Side-chain swaps in a minibinder against a rubrerythrin-family protein

The target is a rubrerythrin diiron-binding domain-containing protein from Eubacteriales, or possibly one domain of it.

Target sequence: MSWSIVNFSGEEIIKLSLEMETSGKEFYEKALNYAEEIQLKEMLGYLALEEEKHLKEFKKLGERLTKEFEPNESYAGEYGDYLKSIVNNHVFNLNKVEDLVKGIKTDLDILRFALSFEKDSIMIFQEFENFVSSTGKEIIKELVNEEKGHIKKINALFLLI

Starting binder: MLEKIKNKFKGLNVNKEEFKDVFSKIRELLMEAIKEYKESGEYTKEIKKEVYLSFIETAINAVGDEDEAYLYIADQEIGYFDFIKFLQVR

Folding the sequences together gives this model.
């Protein structure tokens, strides 16, 4: 898929965000069936609910999209290539949640994949801040802060297993 | 024993760029320290917790921000995951 950064609109940001959160929710739900430690099962259930809340927030933001976002002009060149790279790598690597779940052999694998998902999501959302109005930026910052909390929670479970 | 592990970290005064360059060295030093506890049968979940928290504290001090430190550590991917596997009590 070819991306044009000039056409990287608020609608496209919302679409990508919904796809990422949907993939995350699906992973956490499916990974729950492979988790052995009870605390990990509890965290996966919690994270799945958090992703569902984020989906609702992005849907609401999408409904107000054209009135609350100002499209940035051009991000061509090296920055545009960078944005395409991080989006394609994230979306491409998570397009097949089933493939990711097939790689689970231990609870540590689940934690590793969860950590990678949360980290990649934060990186992409932080780049999206550059494309949105102050209202959109505040919403994205809140989501980023929540995802950072998830990283800390995932890391705390490394101590248990 | 916990003080012994903390003393190994006290000599590390690294910034964010130096932490990238010495991550494998820090891992090797921790592996040596933990090996002594594993061989004596004294490597416990409590020791694992202290080693991990000391590592995190070192990263936070080097990076200058807790949230950014956790992101930086996560971005080390395979190197960080290998370290976590080594820390297991088994």
């Amino acid at each position: 898929m070819s991306w044009s950064i000039v056409n990287f609109s608020g609608e496209e940001i919302i679409k990508l965000s919904l796809e990422m959160e949907t993939s995350g929710k699906e992973f956490y739900e499916k990974a729950l069936n492979y988790a052995e430690e009870i605390q990990l099962k509890e965290m996966l259930g919690y994270l799945a609910l958090e992703e569902e809340k984020h989906l609702k927030e992005f849907k609401k933001l999408g409904e107000r999209l054209t009135k609350e976002f100002e499209p940035n002009e051009s991000y061509a060149g090296e920055y545009g290539d960078y944005l395409k790279s991080i989006v394609n790598n994230h979306v491409f690597n998570l397009n097949k949640v089933e493939d990711l779940v097939k790689g689970i052999k231990t609870d540590l694998d689940i934690l590793r994949f969860a950590l990678s998902f949360e980290k990649d999501s934060i990186m992409i959302f932080q780049e999206f801040e550059n494309f949105v109005s102050s209202t959109g930026k505040e919403i994205i910052k809140e989501l980023v802060n929540e995802e950072k909390g998830h990283i800390k929670k995932i890391n705390a479970l490394f101590l248990l297993i | 024993m916990l003080e012994k592990i903390k003393n190994k970290f006290k000599g590390l005064n690294v910034n964010k760029e130096e932490f990238k360059d010495v991550f494998s060295k820090i891992r090797e030093l921790l592996m040596e320290a933990i090996k002594e506890y594993k061989e004596s049968g004294e490597y416990t979940k409590e020791i694992k917790k202290e080693v991990y928290l000391s590592f995190i504290e070192t990263a936070i001090n080097a990076v200058g921000d807790e949230d950014e430190a956790y992101l930086y550590i996560a971005d080390q991917e395979i190197g960080y995951f290998d370290f976590i596997k080594f820390l297991q009590v088994r």

All structures and binding outcomes here are computed, not measured.

1. The first candidate combines K48V, Y52T and D75Y. Binder K48 hydrogen-bonds to the backbone of target F158, L159 and I161, Y52 hydrogen-bonds to N155 and rests on L159, and D75 forms a salt bridge with K119. The predictions make this trio a heavy loser for binding. No reliable complex emerges, possibly because several polar anchors go at once.

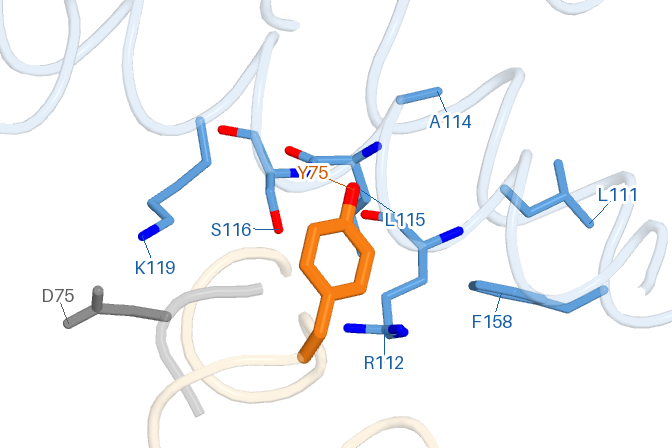
D75Y on the earlier pose near target L115, S116 and K119, with the old side chain gray, the new one orange and target residues blue. The close-ups each come from a single predicted structure, whose polar contacts are dashed; some don't hold up in repeat predictions, and the text doesn't count them.

2. K48L and Y52A replace the same binder lysine and tyrosine, both of which lie against target L159. Put simply, the pair is predicted to make the binder stick less tightly. L48 finds no lasting partner, A52 only grazes L159, and binder Y80 and I84 lose packing on target L115 and F158. New hydrogen bonds from binder E77 and Q88 apparently do not compensate.

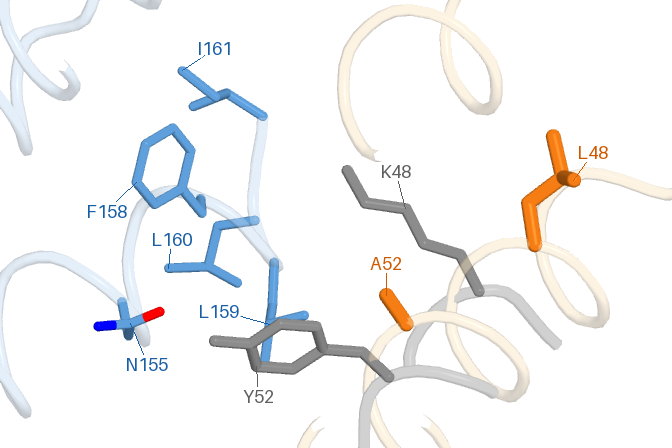
K48L and Y52A beside target N155, F158, L159 and I161.

3. K48W and Y52L revisit those helix 3 positions, while F81W enlarges a helix 5 ring that sits on target L108 and R112. Under these swaps, predicted affinity falls sharply. The binder has no dependable placement. Lost hydrogen bonds or crowding by tryptophan could each be responsible.

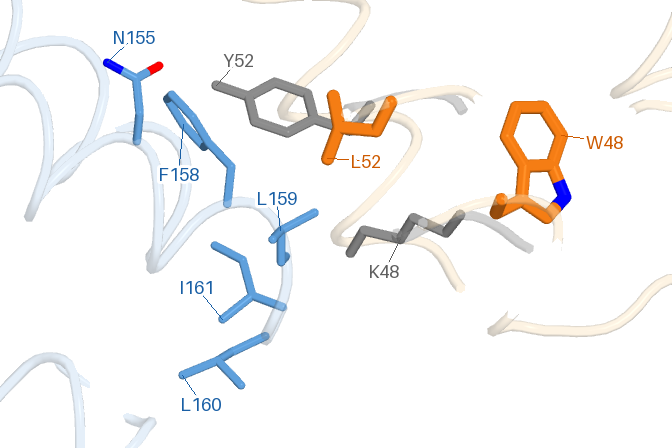
K48W and Y52L on the earlier pose, near target N155, F158 and L159.

4. E66H, L71M and F81Y alter binder residues that touch target K152, I122 and the L108/R112 patch, respectively. This candidate counts as a major loser for predicted binding. Its docking is uncertain, and although removing an acid beside a lysine may hurt, no swap can be singled out.

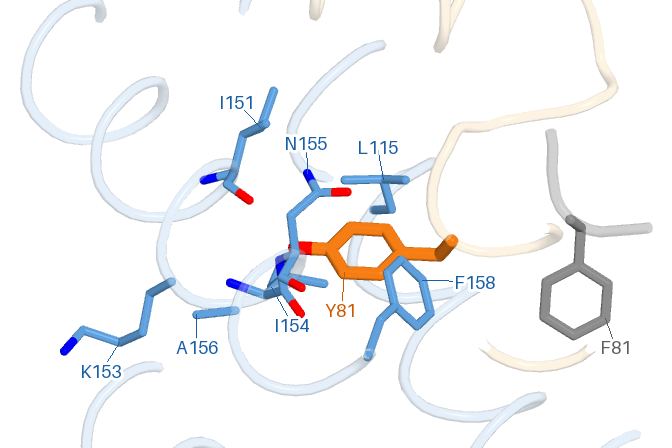
F81Y on the earlier pose, near target L115, N155 and F158.

5. F81L alone replaces the ring that lies on target L108 and R112. The binder is expected to hold less tightly. L81 keeps R112 but loses L108, suggesting that leucine is too small to span the patch.

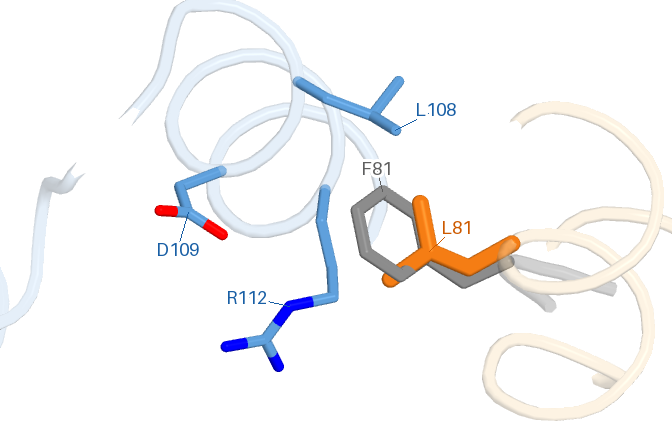
F81L beside target L108, D109 and R112.

6. K8A and G79L change binder positions with no regular target contact, and Q88R replaces a glutamine resting on target L108. Predicted affinity moves upward, and this candidate becomes the current lead. R88 lies against target I161, while binder Y52 gains F158 and the N155 backbone, and Y70 gains I151. Binder K48 and D75 give up some contacts. Arginine's reach may help, but the three swaps share the credit.

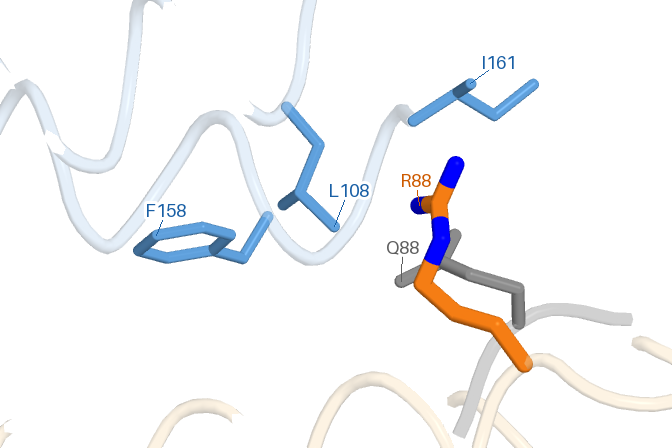
Q88R with target L108, F158 and I161.

7. L53I changes a binder residue that just brushes target L159, and L71K replaces the leucine on target I122. Against the current lead, the pair is a severe loser for modelled binding. No trustworthy complex forms. A charge placed against hydrophobic I122 is a plausible cause, though it is not tested alone.

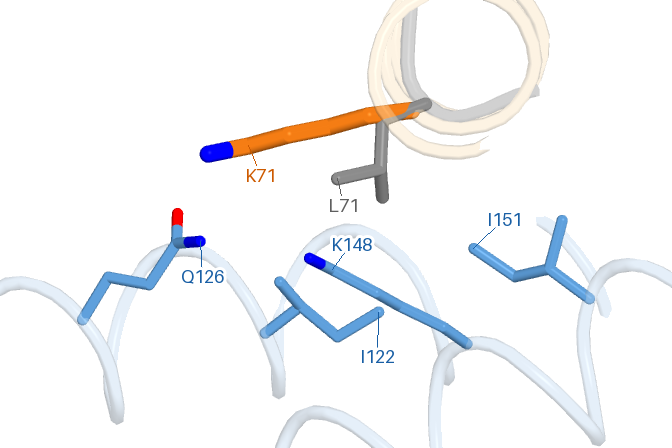
L71K on the earlier pose, near target I122, Q126, K148 and I151.

8. This candidate carries D75N, E77D and F81R. In the current lead, D75 skims target K119 and M123, E77 pairs with R112, and F81 nestles among L108, R112, L115 and F158. In short, the binder is predicted to stick far less tightly. Its placement is unresolved. Arginine probably suits this largely hydrophobic, already positive patch poorly, and the acid swaps may add to the cost.

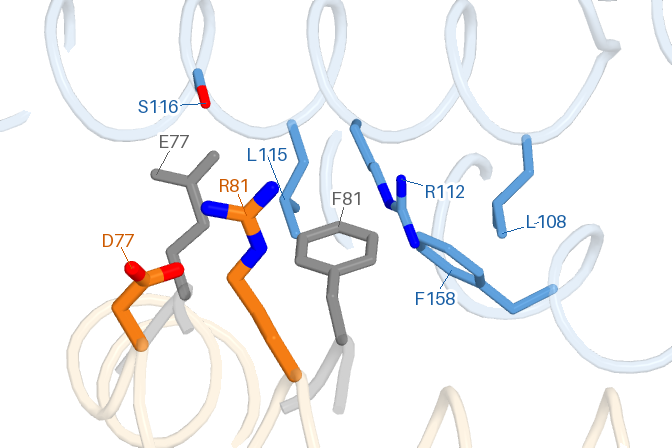
F81R and E77D near target L108, R112, L115 and F158.

9. Y70G removes a binder ring lying across target I151, K152 and N155, and R88F replaces the arginine on I161. Under the pair, computed affinity drops steeply. No convincing binding mode remains. Glycine offers no side-chain packing and may loosen helix 4, although R88F could also contribute.

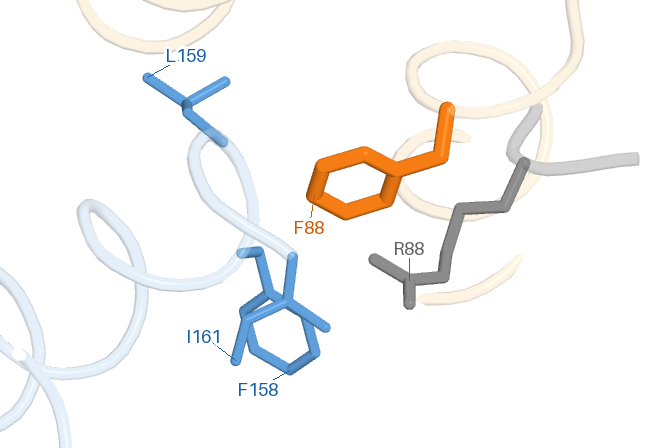
R88F near target F158, L159 and I161.

10. K49Y replaces a binder lysine at the fringe of target L159, and I84S an isoleucine packed against F158. The predictions class this pair as a loser for binding. The binder shifts, bringing Y49 onto L159 and S84 onto L108, while binder Y80 loses target L115 and its hydrogen bond to N155. Serine may be too small and polar to hold F158.

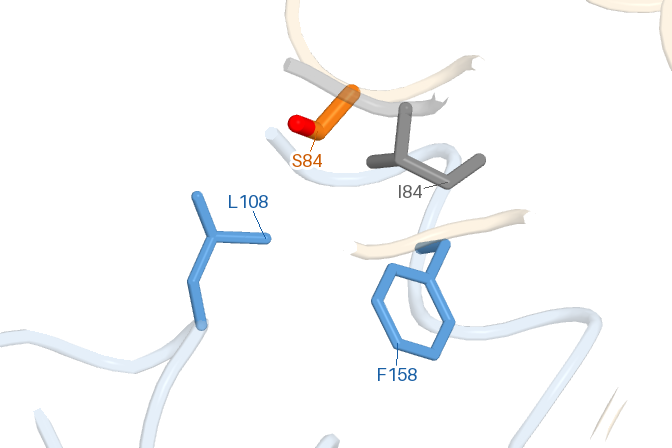
I84S with target L108 and F158.

11. S24A changes a helix 2 residue without a steady target partner, and D75M replaces the aspartate that skims target K119 and M123. The binder is predicted to stick more tightly, and this candidate becomes the current lead. M75 packs against K119, and binder E77 forms a salt bridge with that lysine despite nearing the like-charged target D120. Methionine plausibly suits the lysine's hydrocarbon stem, though A24 may help by favoring its helix.

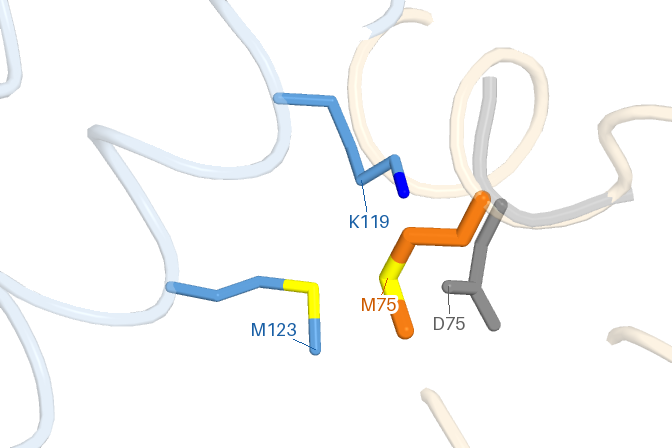
D75M beside target K119 and M123.

12. Y52L and Y70N remove two binder tyrosines. Y52 hydrogen-bonds to the side chain and backbone of target N155 and touches L159, while Y70 covers K152 and N155. Predicted affinity moves far downward. No well-defined complex results, perhaps because leucine lacks the hydroxyl and asparagine the broad ring.

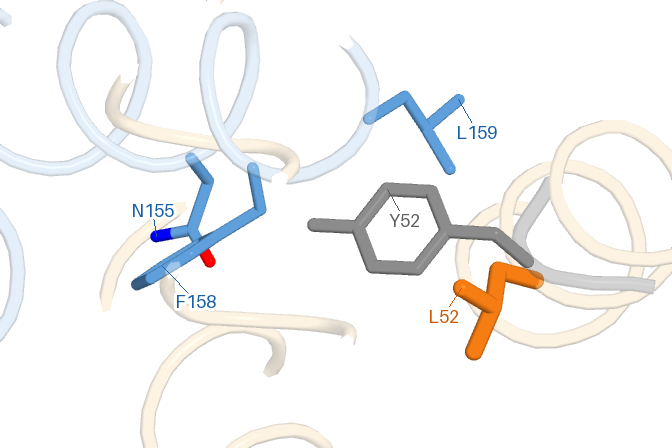
Y52L on the earlier pose, near target N155, F158 and L159.

13. G11N alters a binder loop residue that makes no sustained contact with the target. The swap rates as a loser for predicted binding. N11 makes none either, so the contacts do not explain the result.

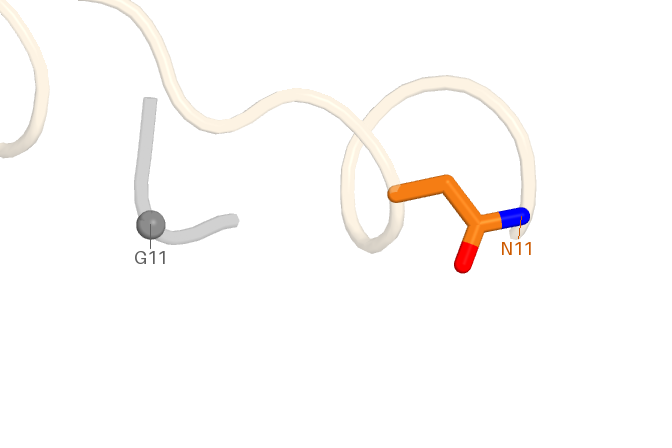
G11N with the old binder laid onto the new pose and no target residue close enough to draw.

14. K49P replaces the helix 3 lysine that lightly touches target L159. Put simply, the binder is expected to hold much less tightly. It has no reliable docked position. Proline lacks a backbone amide hydrogen and probably distorts the helix that presents Y52.

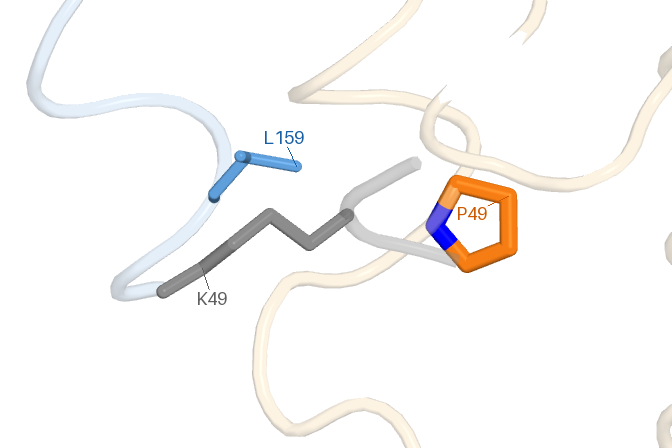
K49P on the earlier pose, beside target L159.

15. D67M replaces a helix 4 aspartate that forms a salt bridge with target K152. Under this swap, modelled affinity falls a long way. M67 packs on target K148, but the binder shifts and its Y52 loses the hydrogen bond to N155. The charge pair likely helps keep the interface in register.

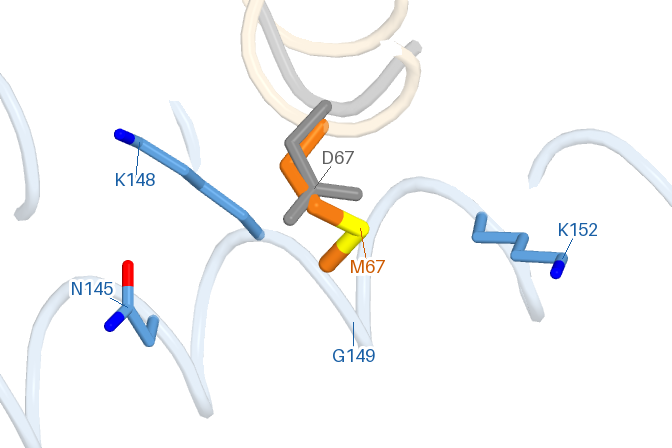
D67M among target N145, K148, G149 and K152.

16. L53D puts an acid on helix 3, where the current lead's leucine has no steady target contact. The predictions make it a winner for binding, and it is carried forward. D53 has no lasting partner either. Binder L71 gains target K119 and L87 gains L159, while Y52 loses its bond to the N155 backbone. The benefit seems indirect, and its cause is unclear.

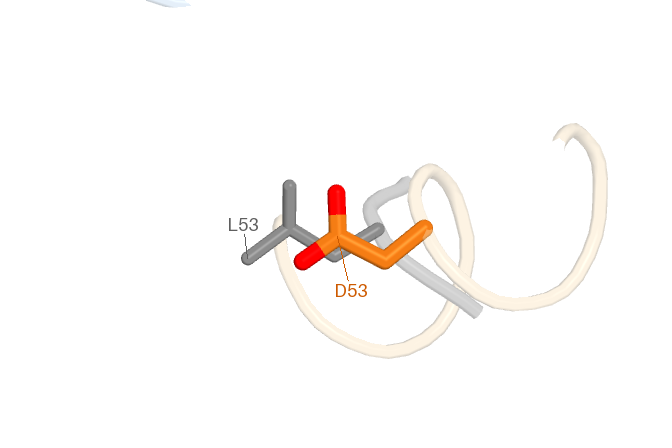
L53D, with no target residue close enough to draw.

Candidate 16 is the best overall, carrying K8A, S24A, L53D, D75M, G79L and Q88R. Its predicted binding is far better than the starting design's, and its interface is modelled with confidence.

Final binder: MLEKIKNAFKGLNVNKEEFKDVFAKIRELLMEAIKEYKESGEYTKEIKKEVYDSFIETAINAVGDEDEAYLYIAMQEILYFDFIKFLRVR

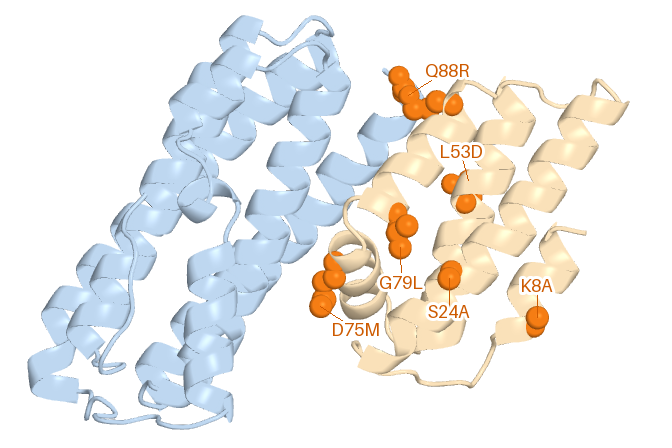
The final complex, with the target pale blue, the binder pale orange and side chains that differ from the start as orange spheres.

The predictions favor a binder that covers this target's hydrophobic surface with large side chains and meets its lysines with acids. In the final model, binder Y52 and Y80 hydrogen-bond to target N155, and Y70 lies across I151, K152 and N155. Phenylalanine at binder position 81 spans target L108 and R112, and outperforms leucine. Hydrophobic binder residues L71, A74, M75, I84 and L87 cover target L115, K119, I122, M123, F158 and L159.

Among the charged positions, binder E66 and D67 pair with target K152, E68 with K148, and E77 with K119, with D67 having the most direct support. Binder R88 hydrogen-bonds to the backbone of target F158 and I161, and K16 to target Y82.

The predictions disfavor replacing D67 with methionine, shrinking F81, putting proline at 49 and exchanging G11 for asparagine. On the weaker evidence of combined swaps, they also argue against removing Y52 or Y70, placing positive charge at 71 or 81, and making 84 small and polar.